# Shaping a minibinder against a DUF3887 domain-containing protein

The starting design is a helical minibinder of 67 residues, set against a largely hydrophobic face of a DUF3887 domain-containing protein from Chloroflexota. All structures and binding outcomes here are computed predictions, not assay results.

Target: MSAQAYLTGNSAGMRLIALLTLYNRGDFDRLRAYIADNYAPAALAEQDADARTADLRDRFEQWGKLRIEQVLGIAEHQVIALVQAQEGGGYHALQVAVEEDFPHRLTLVAWGEVETDAEEPPS

Starting binder: MKSKFEKLIEEYLEKIGEEFGLPPRPSILEHIVDGAETEEEARAELEEFMRIAKKYSEAYRREKLKQ

Folding the sequences together gives this model.
């Protein structure tokens, strides 16, 4: 399978990769700058770069670095990846969507919890 | 805006294109290296981007093989 399929949703996939690269560095000043420059104005009006960065910082404190384990879905302007947290090993869905038109800024970065069927914990 | 690491960014855009197909826009990599003080630091940042991109590509291929 070629890298072309990996880049079919090219702008969304690249933004997911860039987001994780910066997140995993733990450099939230650079992450904030990336968010401010790469989110659609409407998305920033809903939640500004400071708030988005604070959310990611909180996740980093809880989860540590994130590693891509699986692609759950890919479309022309959207990607959903399964990621695993370094702290605790928990799995999360990371959804990234971008504008249909150039410059394809981020319109959505959303997180979901993923329950595994293996090793159900006791309550 | 041009980064002081533009030659290095061009190198990695070419590497990404060769290994993964369609490379990102240069501005993506400019943000990756923004704040790096030396070329050595910038290269390390770009190598980390490449590592994550490779992992993403492997995960995508793995999902396709299940079909």
């Amino acid at each position: 399978m070629s890298a072309q399929a990996y880049l079919t949703g090219n702008s969304a996939g690249m933004r997911l990769i860039a987001l994780l690269t910066l997140y995993n560095r733990g450099d939230f000043d650079r992450l904030r700058a990336y968010i401010a420059d790469n989110y659609a104005p409407a998305a920033l009006a809903e939640q500004d770069a400071d708030a988005r960065t604070a959310d990611l910082r909180d996740r980093f404190e809880q989860w540590g670095k994130l590693r891509i384990e699986q692609v759950l879905g890919i479309a022309e302007h959207q990607v959903i990846a399964l990621v695993q947290a370094q702290e605790g090993g928990g799995y999360h869905a990371l959804q990234v969507a971008v504008e249909e038109d150039f410059p394809h800024r981020l319109t959505l970065v959303a997180w979901g919890e993923v329950e595994t069927d293996a090793e159900e914990p006791p309550s | 805006m041009k980064s002081k690491f533009e030659k290095l960014i061009e190198e990695y855009l070419e590497k990404i294109g060769e290994e993964f197909g369609l490379p990102p826009r240069p501005s993506i990599l400019e943000h990756i290296v923004d704040g790096a003080e030396t070329e050595e630091e910038a290269r390390a940042e770009l190598e980390e981007f490449m590592r994550i991109a490779k992992k993403y590509s492997e995960a995508y291929r793995r999902e396709k093989l299940k079909q």

The binder's third helix lays Phe49, Ile52 and Ala53 against a target helix around Ile17. Further along, binder Tyr56 reaches between that helix and the target's strands, while Tyr60 and Glu63 rest near target Val71. The binder's second helix and the preceding loop cover target Met14, Arg15, Leu22 and Tyr34. Binder Glu45 forms salt bridges with target Arg25 and Arg30.

## Step 1: P23Y

Is P23Y predicted to strengthen or weaken binding?

Prediction: It weakens binding greatly. Binder Pro23 sits in a loop with no steady target contact, yet with tyrosine there the complex has no reliable arrangement. The contacts do not explain why. The starting design stays.

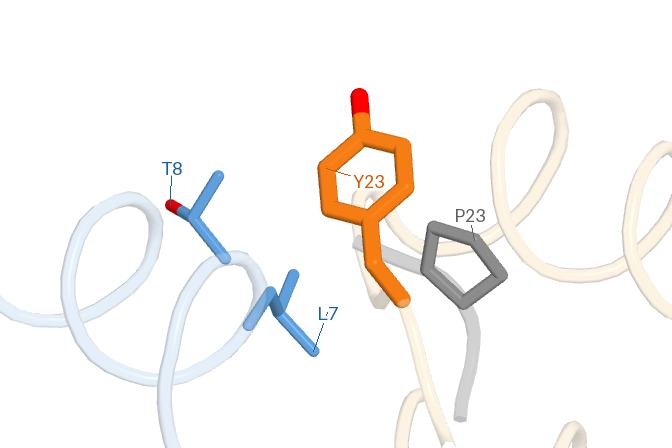
P23Y near target Leu7 and Thr8, with the old side chain gray, the new one orange and target residues blue. Throughout, dashed lines are the polar contacts of just the one model drawn; the text counts only contacts that most of the models share.

## Step 2: F20H, E45S and Y56Q

Do F20H, E45S and Y56Q make a stronger binder than the best design so far, or a weaker one?

Prediction: A much weaker one, with no dependable placement. Binder Phe20 only grazes the target, but Glu45 supplies salt bridges and Tyr56 fills a hydrophobic pocket. Polar glutamine plausibly suits that pocket poorly, though the mutations cannot be judged separately. All are dropped.

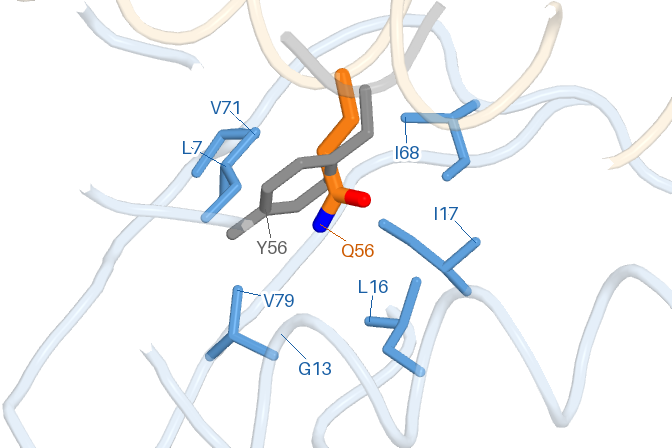
Y56Q among target Leu7, Gly13, Leu16, Ile17, Ile68, Val71 and Val79.

## Step 3: Y56F

Would you say Y56F binds more tightly or more loosely than the best design so far?

Prediction: Far more tightly. Phe56 keeps tyrosine's contacts with target Gly13, Ile17, Ile68, Val71 and Val79, and adds Leu7 and Leu16. Binder Phe20 also gains target Leu7, and binder Arg61 gains Tyr6. Removing the hydroxyl probably spares the cost of burying a polar group among hydrocarbon side chains. Y56F is carried forward.

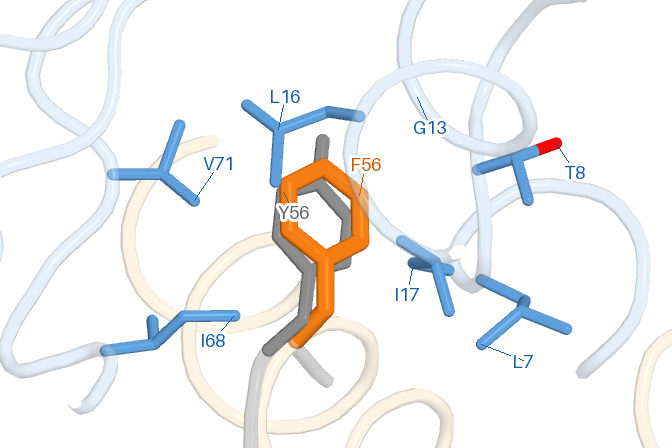
Y56F beside target Leu7, Gly13, Leu16, Ile17, Ile68 and Val71.

## Step 4: E63L

Should E63L strengthen binding or weaken it?

Prediction: It weakens binding. Near the end of the binder's third helix, Glu63 touches target Val71 and Ile74, whereas leucine touches Val71 and Gly73. Binder Ile32 gains target Ala18, but binder Phe56, Arg61 and Lys64 lose Leu16, Tyr6 and Ile74, respectively. In this setting, added hydrophobicity apparently brings no better fit, and the mutation is set aside.

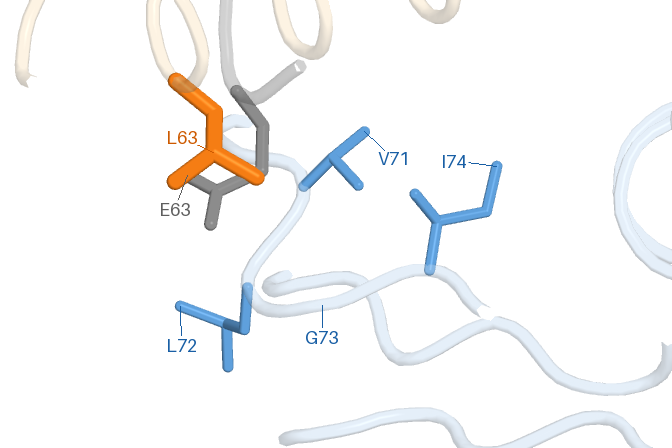
E63L beside target Val71, Leu72, Gly73 and Ile74.

## Step 5: M50R

Which describes M50R better, a stronger binder or a weaker one?

Prediction: Neither; it binds about equally. Position 50 lies on the third helix, but neither methionine nor arginine steadily touches the target, which may be why the new charge matters little. The best design so far is unchanged.

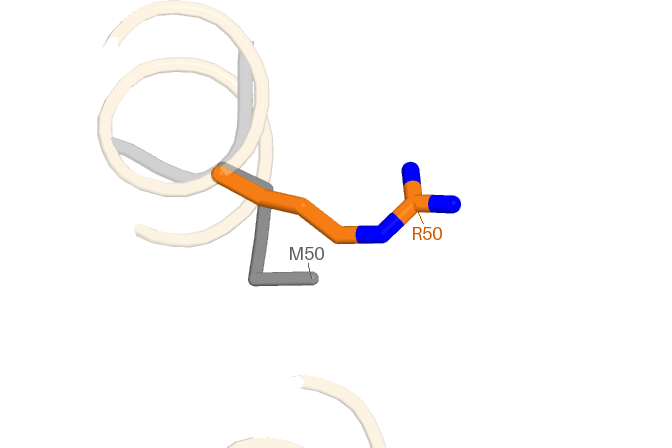
M50R, with no target residue close enough to be drawn.

## Step 6: F20I, F49T and S57L

Can you tell whether F20I, F49T and S57L tighten or loosen the binder's hold?

Prediction: They loosen it greatly, leaving its position uncertain. Binder Phe20 contacts target Leu7, and Ser57 merely brushes Tyr6 and Leu7. Phe49 covers target Met14, Ile17, Ala18 and Thr21, a patch that small, polar threonine probably cannot fill. The other mutations may share the blame, and none is kept.

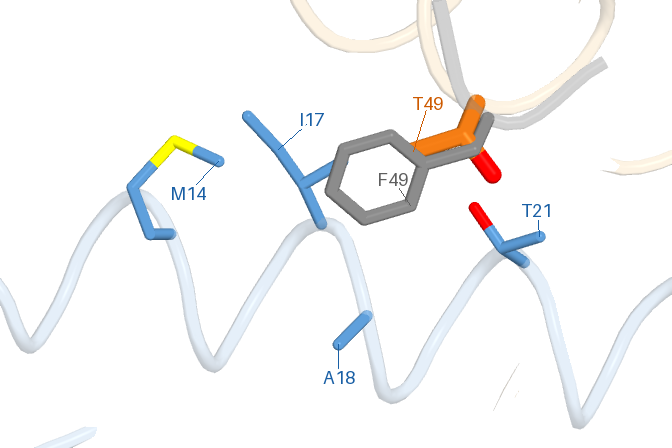
F49T facing target Met14, Ile17, Ala18 and Thr21.

## Step 7: L22M, G35A and F49E

Are L22M, G35A and F49E expected to strengthen or weaken binding?

Prediction: They weaken it sharply, and no convincing complex emerges. Binder Leu22 and Gly35 are loop residues that hardly reach the target. Glutamate at 49 would put a charge on the mostly nonpolar patch under the ring, a likely but unisolated cause. The set is discarded.

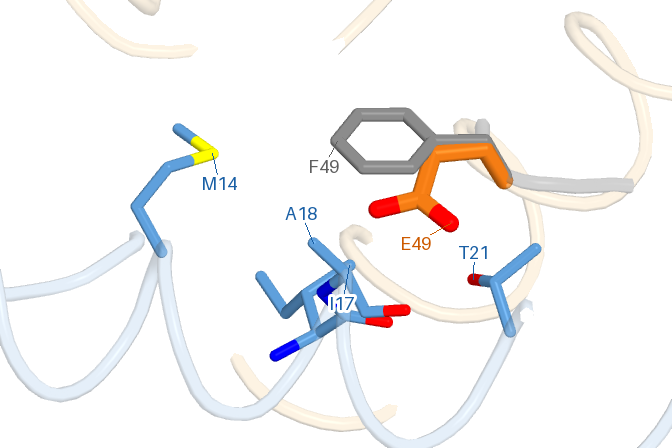
F49E, laid onto the earlier design's pose, near target Met14, Ile17, Ala18 and Thr21.

## Step 8: Y60R

Is Y60R a stronger or a weaker binder than the best design so far?

Prediction: A far weaker one. Binder Tyr60 lies against target Tyr6 and Ile74. Arginine keeps Ile74 but trades Tyr6 for Val71, while binder Phe20, Phe56 and Ala59 lose Leu7, Leu16 and Val71, respectively. A broad ring seems to support this edge better than a flexible, charged chain. Tyr60 stays.

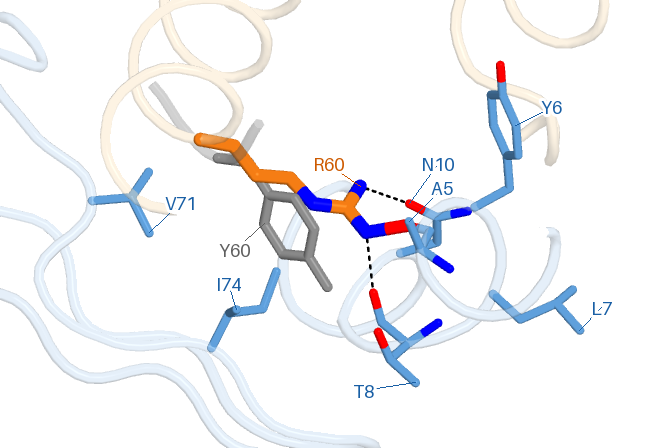
Y60R near target Tyr6, Leu7, Val71 and Ile74.

## Step 9: P23Y, M50R and E63L

Would you expect P23Y, M50R and E63L together to bind more tightly or more loosely?

Prediction: More tightly. Where proline made no steady contact, Tyr23 rests on target Tyr6 and makes a backbone hydrogen bond to Asn10. Arg50 remains out of contact, and Leu63 again trades Ile74 for Gly73. Binder Leu22 and Ile28 gain target Met14, and His31 hydrogen-bonds to Asn38, although contacts with target Leu7, Leu16 and Ala33 are lost.

None of these mutations helped singly, but P23Y was tried before Phe56 was present. Their effects appear to depend on context. All three are carried forward.

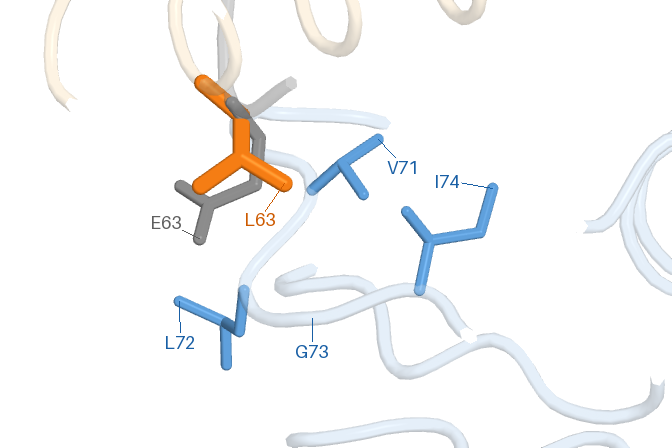
E63L near target Val71, Leu72, Gly73 and Ile74.

## Step 10: Y23I, I28Y and F49M

Do Y23I, I28Y and F49M strengthen or weaken binding?

Prediction: They weaken it. Ile23 keeps the backbone bond to target Asn10 but loses Tyr6. Tyr28 adds target Arg15 alongside Met14, while Met49 retains Thr21 and gives up Ile17 and Ala18. Hydrogen bonds also shift elsewhere. Losing the rings at 23 and 49 may outweigh the gains, and the set is dropped.

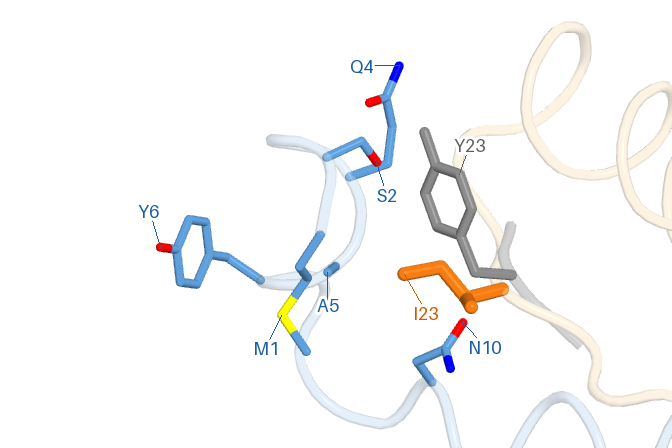
Y23I near target Gln4, Ala5, Tyr6 and Asn10.

## Step 11: G35W, E48R and Y60V

Which do G35W, E48R and Y60V give, a stronger binder or a weaker one?

Prediction: A much weaker one, seated differently. Binder Gly35 and Glu48 scarcely touched the target. Now Trp35 meets target Gln86, and Arg48 forms a salt bridge with Glu69 but crowds the like charge of Arg67. Val60 only skims Ile74, where tyrosine covered both Leu7 and Ile74. Any of these could drive the shift, and none is retained.

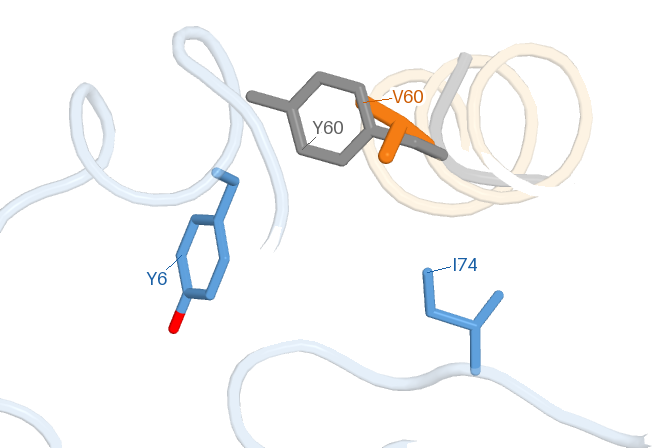
Y60V near target Tyr6 and Ile74, with the old binder laid onto the new pose.

## Step 12: P24R

Would you say P24R holds the target more tightly or more loosely?

Prediction: Far more loosely. Binder Pro24 rests on target Met14, whereas arginine finds no steady partner. Binder Ile16, Gly21 and Leu22 make new contacts, suggesting that the loop rearranges. A long, positive side chain may be unwelcome so near target Arg15. Pro24 stays.

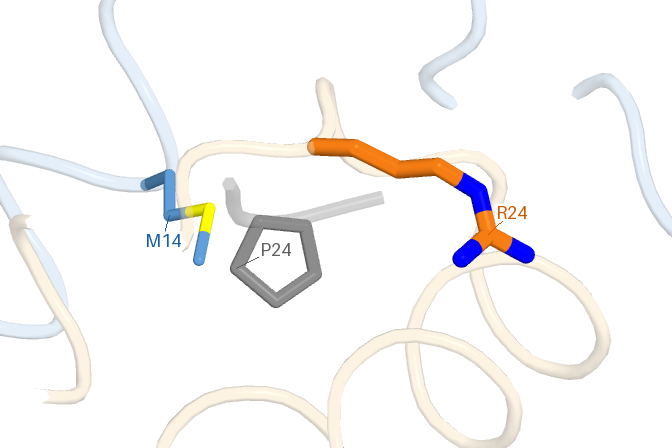
P24R beside target Met14.

## Step 13: Y23P

Is the reversal Y23P predicted to strengthen or weaken binding?

Prediction: It weakens binding greatly. Proline loses both the contact with target Tyr6 and the backbone bond to Asn10; it has neither an aromatic ring nor an amide hydrogen to donate. This single change shows that Tyr23 matters in the present design, despite its result in the starting one. It is kept.

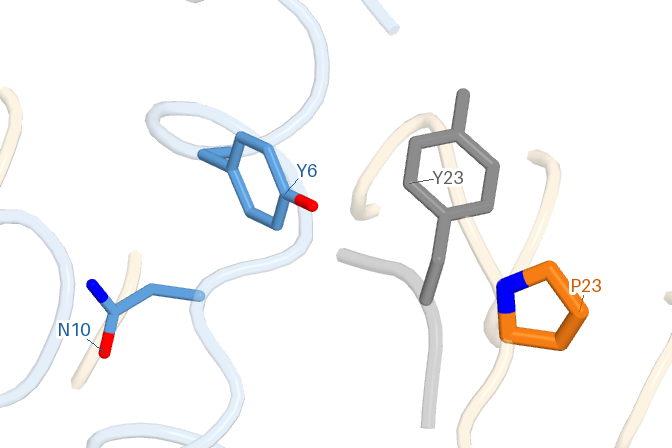
Y23P near target Tyr6 and Asn10.

## Step 14: P24G, R25Q and E45P

Do P24G, R25Q and E45P make a stronger binder or a weaker one?

Prediction: Neither; binding is about equivalent. Gly24 only brushes target Met14, but binder Phe49 picks it up. Binder Gln25 keeps target Phe102 and adds a hydrogen bond to the backbone of Pro103. Pro45 touches target Arg25 as Glu45 did, and that glutamate was no longer making salt bridges. Gains and losses elsewhere seem to balance, so proline at 24 is apparently not essential. The best design so far stands.

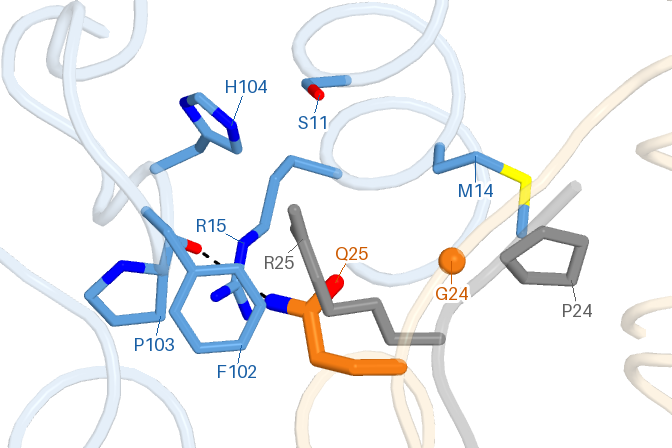
R25Q and P24G near target Met14, Arg15, Phe102 and Pro103.

## Step 15: I32T, G35Q and I52W

Can you tell whether I32T, G35Q and I52W tighten or loosen binding?

Prediction: They loosen it severely, with no trustworthy fit. Binder Ile32 sits on target Thr21 and Leu22, and Ile52 on Ile17, Leu20 and Thr21. Threonine may offer too little nonpolar surface and tryptophan too much bulk, while losing Gly35 may strain its loop. The causes are entangled, and all three are dropped.

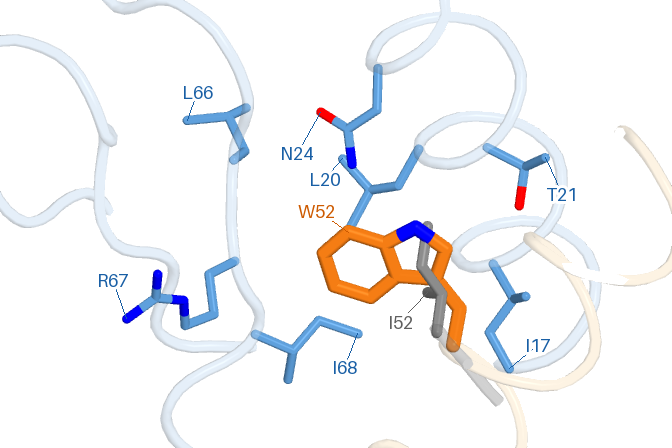
I52W among target Ile17, Leu20, Thr21, Asn24 and Ile68.

## Step 16: P24M, E48Q and F49Y

Should P24M, E48Q and F49Y strengthen or weaken binding?

Prediction: They weaken it greatly, and the binder has no well-defined seat. Binder Pro24 contacts target Met14, while Glu48 only grazes Thr21. Tyr49 would bring a hydroxyl to the patch formed by target Ile17, Ala18 and Thr21. That may be costly, as may the longer side chain at 24. None is adopted.

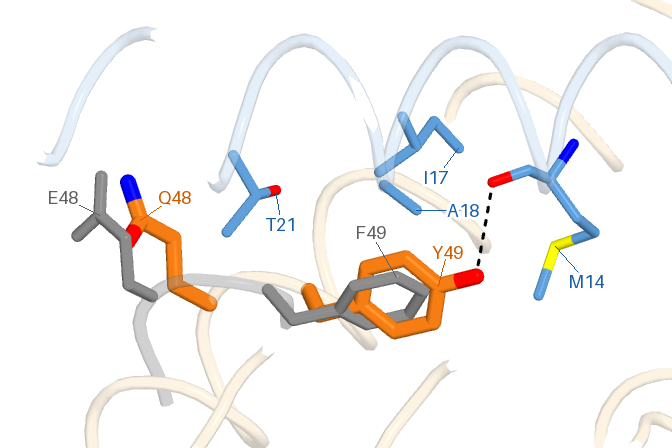
F49Y and E48Q near target Met14, Ile17, Ala18 and Thr21.

## The final design and what the target wants

The best design overall comes from step 9 and carries P23Y, M50R, Y56F and E63L. It is predicted to bind far better than the start, with a confidently modelled interface.

Final binder: MKSKFEKLIEEYLEKIGEEFGLYPRPSILEHIVDGAETEEEARAELEEFRRIAKKFSEAYRRLKLKQ

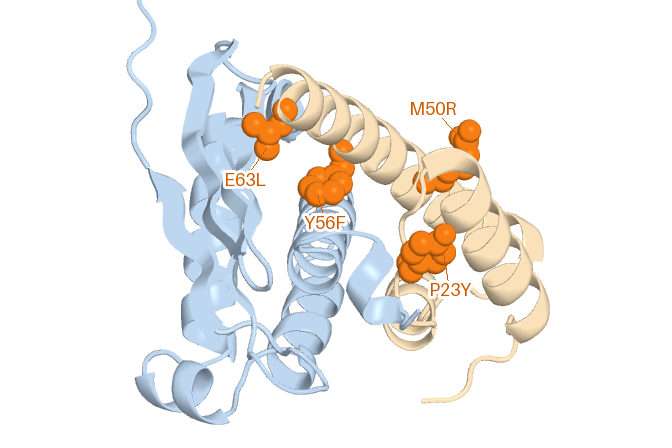
The final complex, with the target pale blue, the binder pale orange and side chains that differ from the start as orange spheres.

The predictions favor a close-fitting hydrophobic face with well-placed aromatic rings. The clearest preference is phenylalanine at binder position 56, in the pocket around target Ile17, Ile68, Val71 and Val79. They also favor Tyr60 beside target Ile74 and, in this final background, Tyr23 against target Tyr6 with its backbone bond to Asn10.

Binder Phe49, Ile52 and Ile32 cover the target helix from Ile17 to Leu22 and look worth preserving, though they were changed only in groups. Position 50 tolerates either methionine or arginine, while Leu63 appears only in a favorable combination and hurts alone. The predictions argue against arginine at 24 or 60, polar groups at 56 and probably 49, and assuming that a mutation behaves the same way in every background.